Scientist: An arginine on a loop, just past a helix with a greasy face, marks this site on a DUF4142 domain-containing protein from Pseudomonadaceae.

The target sequence is: MMGIYKAFVASILLAVFGSLYAADTMEADDFVDEASAKGIAEIESGKLALEKSTSSDIKAFAQQMVDEHTATNERLAQIARSKNLEVADEAELMSKAKKWILQLREGESFDEAYAKNQVASHENTVQLYRRAAQDLEDPELKAFAGKTLPVLEHHWEEARQLAASHGKRD

The starting 75-residue minibinder is: EELTEEQKKIVATLIKIAKEEKDEEKRDAILDALEEFIENGKDALEPLKKAVEKMSPKPRAIAEIVLLQLEANLQ

This is the structural model for those sequences.
């Protein structure tokens, strides 16, 4: 009786532990693809904001996003190339959908939506990079993620401040 | 994340139909509802349906057909 109970408990614990252990890994190619696609989305959205917004703080933030995500994607591409990994060549479909919505907005409706999108997109990117800095097996990509993460956290905080300045109507 | 790839394509189609709405107030209402749906999924379906109902007749007719497809896909 005691031996059957111990075997049953051990089987349950192994299943739970195995599930948790599997959830703690991240593949290099998945990170490269997702991170580069998110960077493309930020660059494209920033260029649209530079084109459509007349608000100086929106344009300053958008220029920073274009410049810094371009540089980040270039560094990521260099690492990816050395490892024979492919970067994305386009943004994710839902990021494109949000950009299409932005293209149809004008004035403060545009600025509010852009700032709100930046909060959400940077939250997701920070979460991706936090996981990568912790869970990636590839040491070079892991170090890249850890080095980039503080920059992305700063972007996220700036996005929240931008949204607070523009987002009160709805 | 919560939306499947097919659902994302249907949402993209609704955005393109929203472009055909020439009344800016009605267009902004559809765009707001679509943005909430992108973020919240099926929990934001009812506001989206209401915004479509208020569209101008021509884009509304097309949007209602596409919305039925989205609704069926959501279960």
């Amino acid at each position: 009786m005691m031996g059957i109970y111990k075997a049953f408990v051990a089987s349950i614990l192994l299943a739970v532990f195995g599930s948790l252990y599997a959830a703690d890994t991240m593949e290099a190619d998945d990170f490269v693809d997702e991170a580069s696609a998110k960077g493309i989305a930020e660059i494209e959205s920033g260029k649209l904001a530079l084109e459509k917004s007349t608000s100086s703080d929106i344009k300053a933030f958008a220029q920073q996003m274009v410049d810094e995500h371009t540089a980040t994607n270039e560094r990521l591409a260099q690492i990816a190339r050395s490892k024979n990994l492919e970067v994305a060549d386009e943004a994710e479909l839902m990021s494109k959908a949000k950009k299409w919505i932005l293209q149809l907005r004008e004035g403060e409706s545009f600025d509010e939506a852009y700032a709100k999108n930046q909060v959400a997109s940077h939250e997701n990117t920070v979460q991706l990079y936090r996981r990568a800095a912790q869970d990636l097996e590839d040491p070079e990509l892991k170090a890249f993620a850890g080095k980039t993460l503080p920059v992305l956290e700063h972007h996220w905080e700036e996005a929240r401040q931008l949204a607070a300045s523009h987002g009160k109507r709805d | 994340e919560e939306l499947t790839e097919e659902q994302k394509k249907i949402v993209a189609t609704l955005i393109k139909i929203a472009k055909e709405e020439k009344d800016e107030e009605k267009r902004d209402a559809i765009l707001d509802a679509l943005e909430e749906f992108i973020e919240n999924g099926k929990d934001a379906l009812e506001p989206l349906k209401k915004a479509v109902e208020k569209m101008s007749p021509k884009p509304r007719a097309i949007a209602e057909i596409v919305l039925l497809q989205l609704e069926a896909n959501l279960q």

How do they meet?

Colleague: The structures and binding effects are all computed, not measured, and may be mistaken. The binder's first helix lies against target Leu93, Met94, Ala97, Trp100, Ile101 and Leu104. Its second shares that patch and pairs acidic side chains with target Lys98, Lys116 and the loop arginine, Arg105.

Scientist: Binder Asp32, in the second helix, forms a salt bridge with target Arg105. Is the Asp32Tyr mutant predicted to be less sticky?

Colleague: Yes, less sticky, with no reliable placement on the target. Losing a negative charge beside the arginine is a plausible cause. The parent sequence stays.

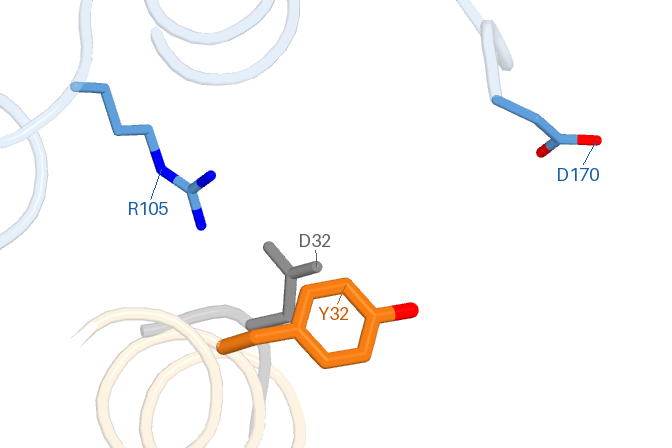
Asp32Tyr near target Arg105 and Asp170, with the old side chain gray, the new one orange and target residues blue. In every panel, a dashed line is a polar contact in that particular model; a bond that most other predictions lack is treated as absent in the text.

Scientist: Binder Glu35, a turn along, rests on target Ile101 and pairs with Arg105. Is Glu35Asp better, worse or the same for predicted binding?

Colleague: Far better, and it becomes the parent sequence. Asp35 keeps both contacts and adds a salt bridge to target Lys98, so the shorter acid seems better placed between the positive charges. The backbone of binder Leu31 also gains a hydrogen bond to Arg105, while binder Asp28 loses its bridge to that arginine and binder Lys16 leaves target Trp100.

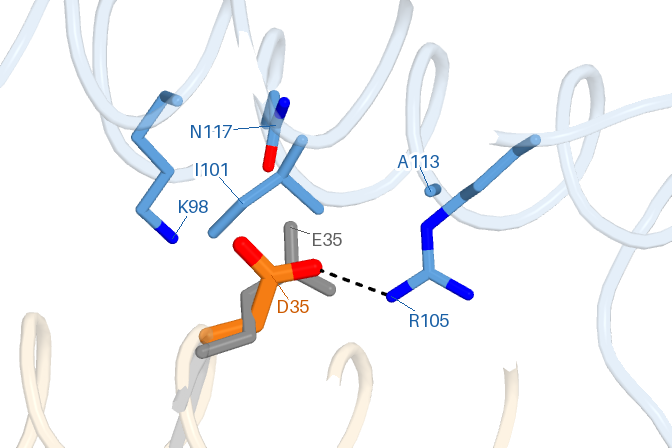
Glu35Asp with target Lys98, Ile101 and Arg105.

Scientist: Binder Lys19, in the first helix, leans on target Leu104. Describe the change in predicted affinity with Lys19Val.

Colleague: It falls sharply. Valine still meets Leu104 and binder Lys16 returns to Trp100, but hydrogen bonds from binder Asp28 to target Ser109 and from the binder's Leu31 backbone to Arg105 disappear. Lysine's reach or charge may help seat the binder.

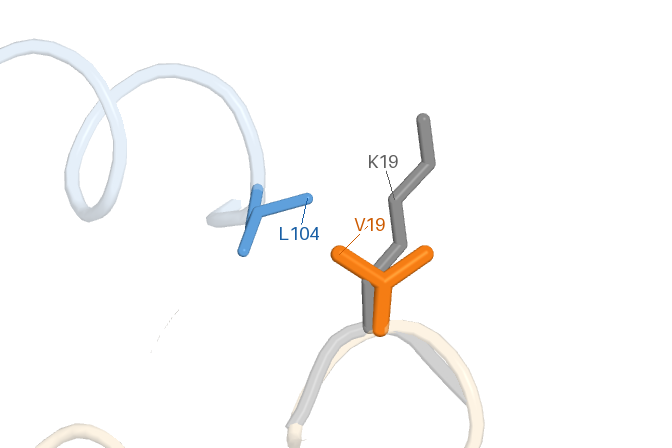
Lys19Val beside target Leu104, with the old binder laid onto the new pose.

Scientist: Binder Ile15, also in the first helix, nestles among target Ala97, Trp100 and Ile101. Ile15Thr: keep or toss?

Colleague: Toss; predicted binding worsens. Threonine holds Trp100 and Ile101 but loses Ala97, although binder Lys16 regains Trp100. A smaller, polar side chain probably fits this hydrophobic spot less well.

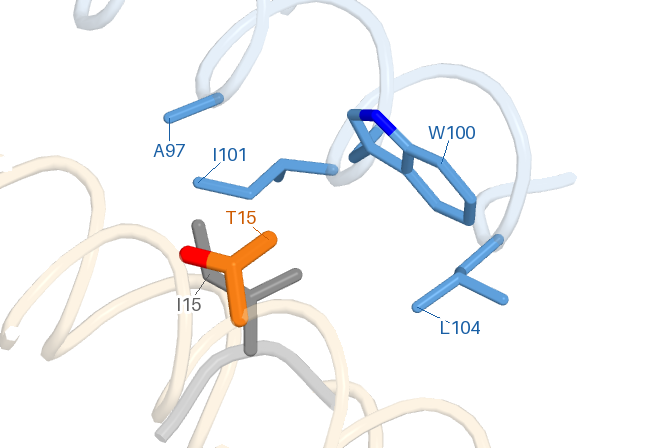
Ile15Thr among target Ala97, Trp100, Ile101 and Leu104.

Scientist: Binder Leu31, in the second helix, lies against target Ile101, Leu104 and Arg105, besides making that backbone hydrogen bond. Does Leu31Tyr make the modelled binder less sticky?

Colleague: Yes, much less. No trustworthy arrangement emerges, so I can only infer that the ring is too bulky for the space leucine fills.

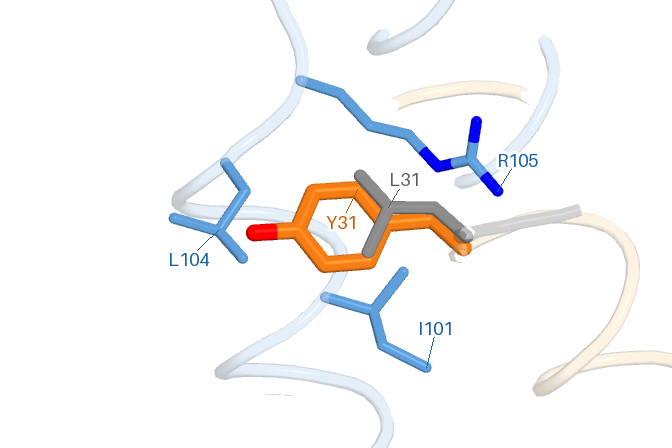
Leu31Tyr laid onto the earlier design's pose, with target Ile101, Leu104 and Arg105.

Scientist: Further down that helix, binder Ile38 contacts target Met94 and Lys98. Is Ile38Val expected to bind better than the parent sequence, worse or the same?

Colleague: Worse. Valine keeps both partners and binder Ala12 settles against target Trp100, so the contacts don't explain it. Perhaps one carbon fewer makes the packing looser.

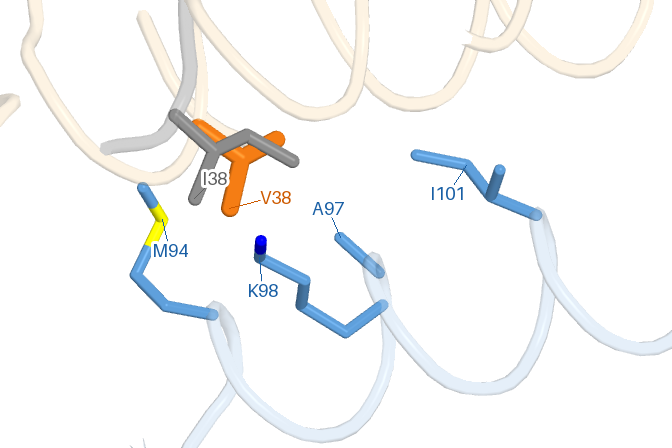
Ile38Val with target Met94, Ala97, Lys98 and Ile101.

Scientist: Binder Val11, in the first helix, only grazes target Met94. What happens to predicted affinity with Val11Arg?

Colleague: It drops steeply, and the binder's position becomes uncertain. A long, charged side chain may be hard to accommodate beside the hydrophobic patch.

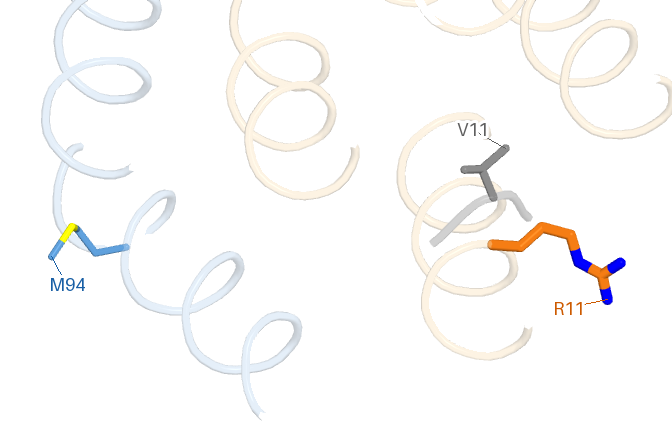
Val11Arg beside target Met94.

Scientist: Binder Glu39, in the second helix, lies along target Lys98 and forms a salt bridge with it. Keep or toss Glu39Tyr?

Colleague: Toss; computed binding weakens. Tyrosine touches target Lys98 and Ala120 and hydrogen-bonds to Asn117, but the new contacts apparently don't repay the lost charge pair.

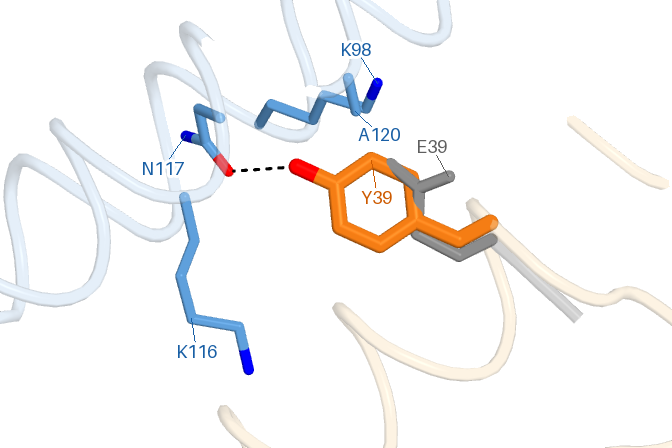
Glu39Tyr with target Lys98, Lys116, Asn117 and Ala120.

Scientist: Glu39Val replaces the same partner of Lys98. Is that mutant less sticky in the prediction?

Colleague: Yes, less sticky. Valine hardly reaches Lys98. Both substitutions remove the salt bridge, which suggests that the charge matters here.

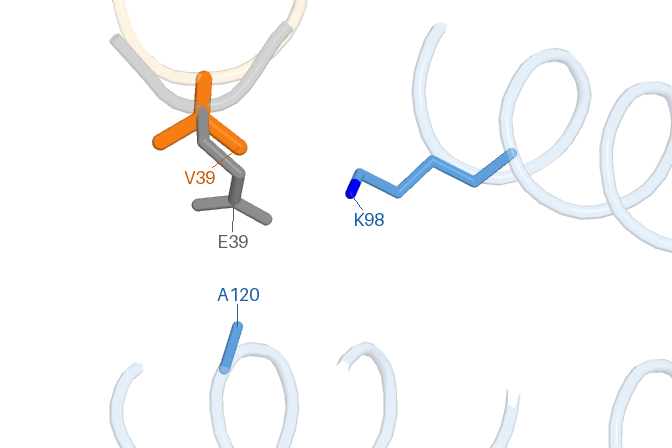
Glu39Val with target Lys98 and Ala120.

Scientist: Binder Lys8, early in the first helix, sits against target Leu93 and Met94. Is Lys8Gln better, worse or the same?

Colleague: Better in predicted binding, so Gln8 joins Asp35 in the parent sequence. Glutamine touches the same residues, leaving the gain unexplained by contacts. A neutral side chain may suit these nonpolar neighbours better.

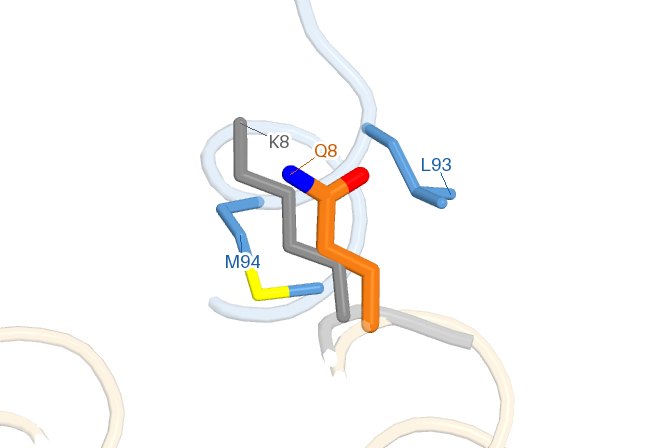
Lys8Gln beside target Leu93 and Met94.

Scientist: Back to binder Leu31, against target Ile101, Leu104 and Arg105. Describe how predicted affinity responds to Leu31Trp.

Colleague: It falls a long way, and no dependable bound structure appears. Together with tyrosine, this suggests there is little room for a large aromatic ring.

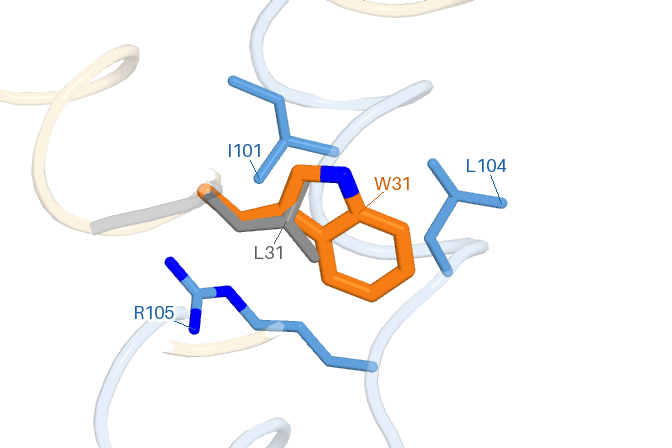
Leu31Trp laid onto the earlier design's pose, with target Ile101, Leu104 and Arg105.

Scientist: Binder Asp35 bridges target Lys98 and Arg105 and touches Ile101. Asp35Glu, now with Gln8 present: keep or toss?

Colleague: Toss; modelled binding is far worse. Glutamate retains Ile101 and Arg105 but loses Lys98. The charge is unchanged, so this reversal supports the idea that side-chain length matters.

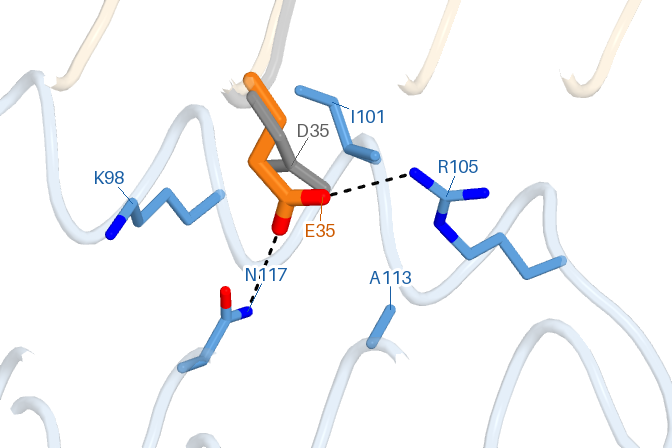
Asp35Glu with target Lys98, Ile101 and Arg105.

Scientist: Ile15Trp changes the binder residue lying among target Ala97, Trp100 and Ile101. Should we expect a less sticky binder?

Colleague: Yes, it is predicted to be far less sticky. The new tryptophan contacts target Trp100, Ile101 and Leu104 and hydrogen-bonds to the Trp100 backbone, yet loses Ala97, as threonine does. A snug fit near Ala97 may count for more than added contacts.

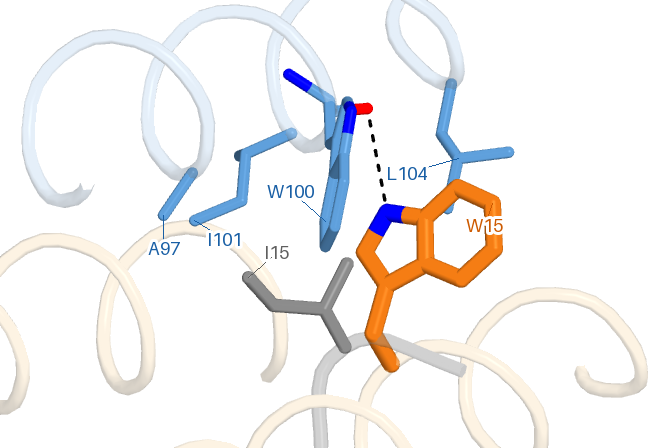
Ile15Trp among target Ala97, Trp100, Ile101 and Leu104.

Scientist: And Ile15Phe, replacing that same isoleucine: better, worse or the same?

Colleague: Far worse in predicted binding, without a convincing pose to inspect. Phenylalanine is hydrophobic too, so the position probably depends on isoleucine's size and shape as well.

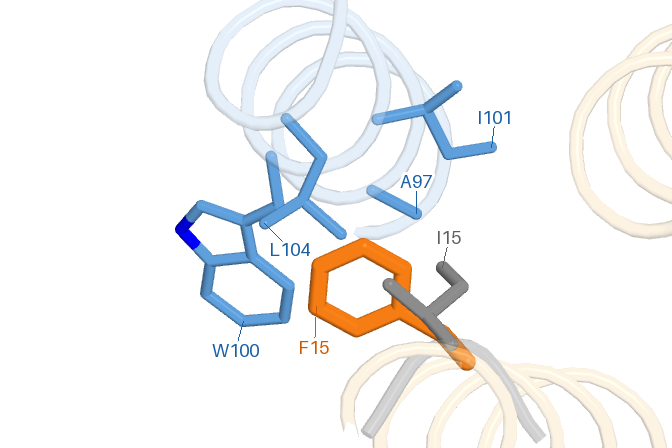
Ile15Phe among target Ala97, Trp100, Ile101 and Leu104.

Scientist: Binder Ala12, in the first helix, just brushes target Trp100, and binder Asp28, in the second, hydrogen-bonds to target Ser109. How does predicted affinity change with Ala12Val and Asp28Leu together?

Colleague: It rises greatly, and both enter the parent sequence. Val12 presses against target Leu93 and Trp100, while Leu28 gives up the hydrogen bond and only skims Arg105 and Ser109. Binder Gln8 loses Leu93 and binder Ile15 loses Trp100. Valine may fill the hydrophobic face better, but neither substitution appears alone, so neither can take the credit.

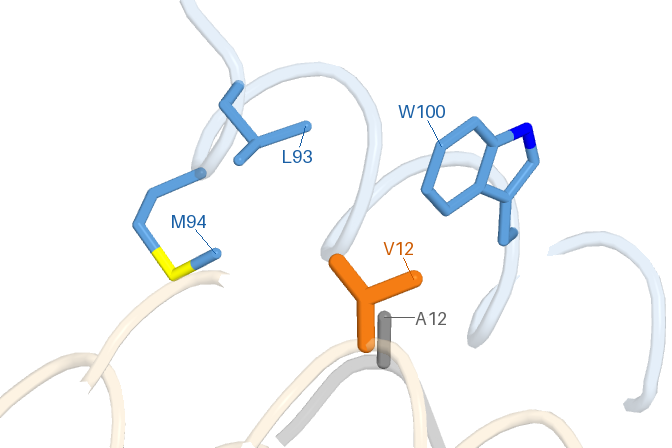
Ala12Val with target Leu93, Met94 and Trp100.

Scientist: Binder Lys19 still rests on target Leu104. Lys19Phe: keep or toss?

Colleague: Toss; predicted binding worsens greatly. The ring touches both Leu104 and target Trp100, so the contacts offer no clear cause. As with valine, the loss of lysine's charge or flexible reach may be responsible.

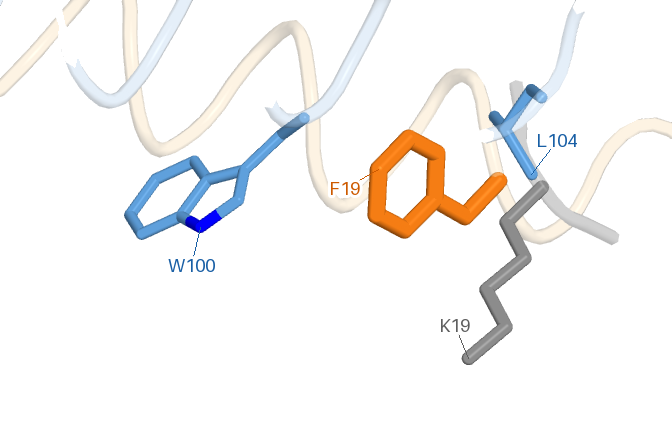
Lys19Phe beside target Trp100 and Leu104.

Scientist: Which design comes out best overall?

Colleague: The one carrying Lys8Gln, Ala12Val, Asp28Leu and Glu35Asp. It is predicted to bind far better than the start, with a confidently modelled interface.

Its sequence is: EELTEEQQKIVVTLIKIAKEEKDEEKRLAILDALDEFIENGKDALEPLKKAVEKMSPKPRAIAEIVLLQLEANLQ

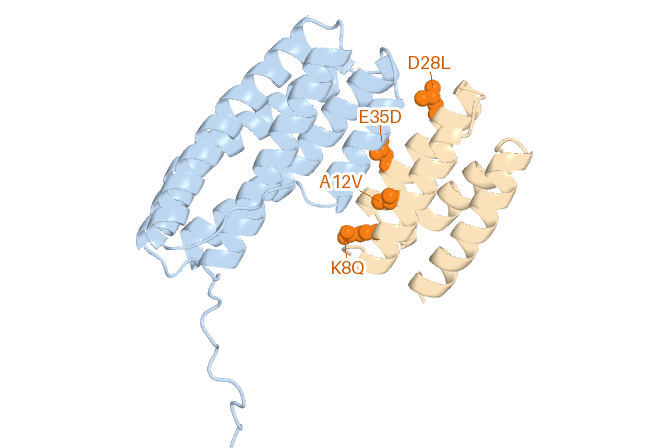
The whole final complex, with the target pale blue, the binder pale orange and side chains that differ from the start as orange spheres.

Scientist: So what does this target want from a binder?

Colleague: The predictions favor branched aliphatic side chains on its hydrophobic face. In the binder's first helix, Val11 meets target Met94, Val12 meets Leu93 and Trp100, and Ile15 meets Ala97 and Ile101. In the second, Leu31 covers target Ile101, Leu104 and Arg105, and Ile38 covers Met94 and Lys98. At the ends of the patch, they favor neutral Gln8 by target Met94 and long, charged Lys19 by target Leu104.

They also favor binder acids facing the target's positive charges: Asp32 and Asp35 at Arg105, Glu39 at Lys98, and Glu36, which no mutant tests, at Lys116. Position 35 does much better with the shorter acid, although its extra bridge to Lys98 is not seen in the final model.

On the binder, they argue against aromatic rings at 15 or 31, smaller residues at 15 or 38, arginine at 11, hydrophobic replacements at 19, and removing the charge at 32 or 39. Matching shape and charge appears to matter more than simply touching more of the target.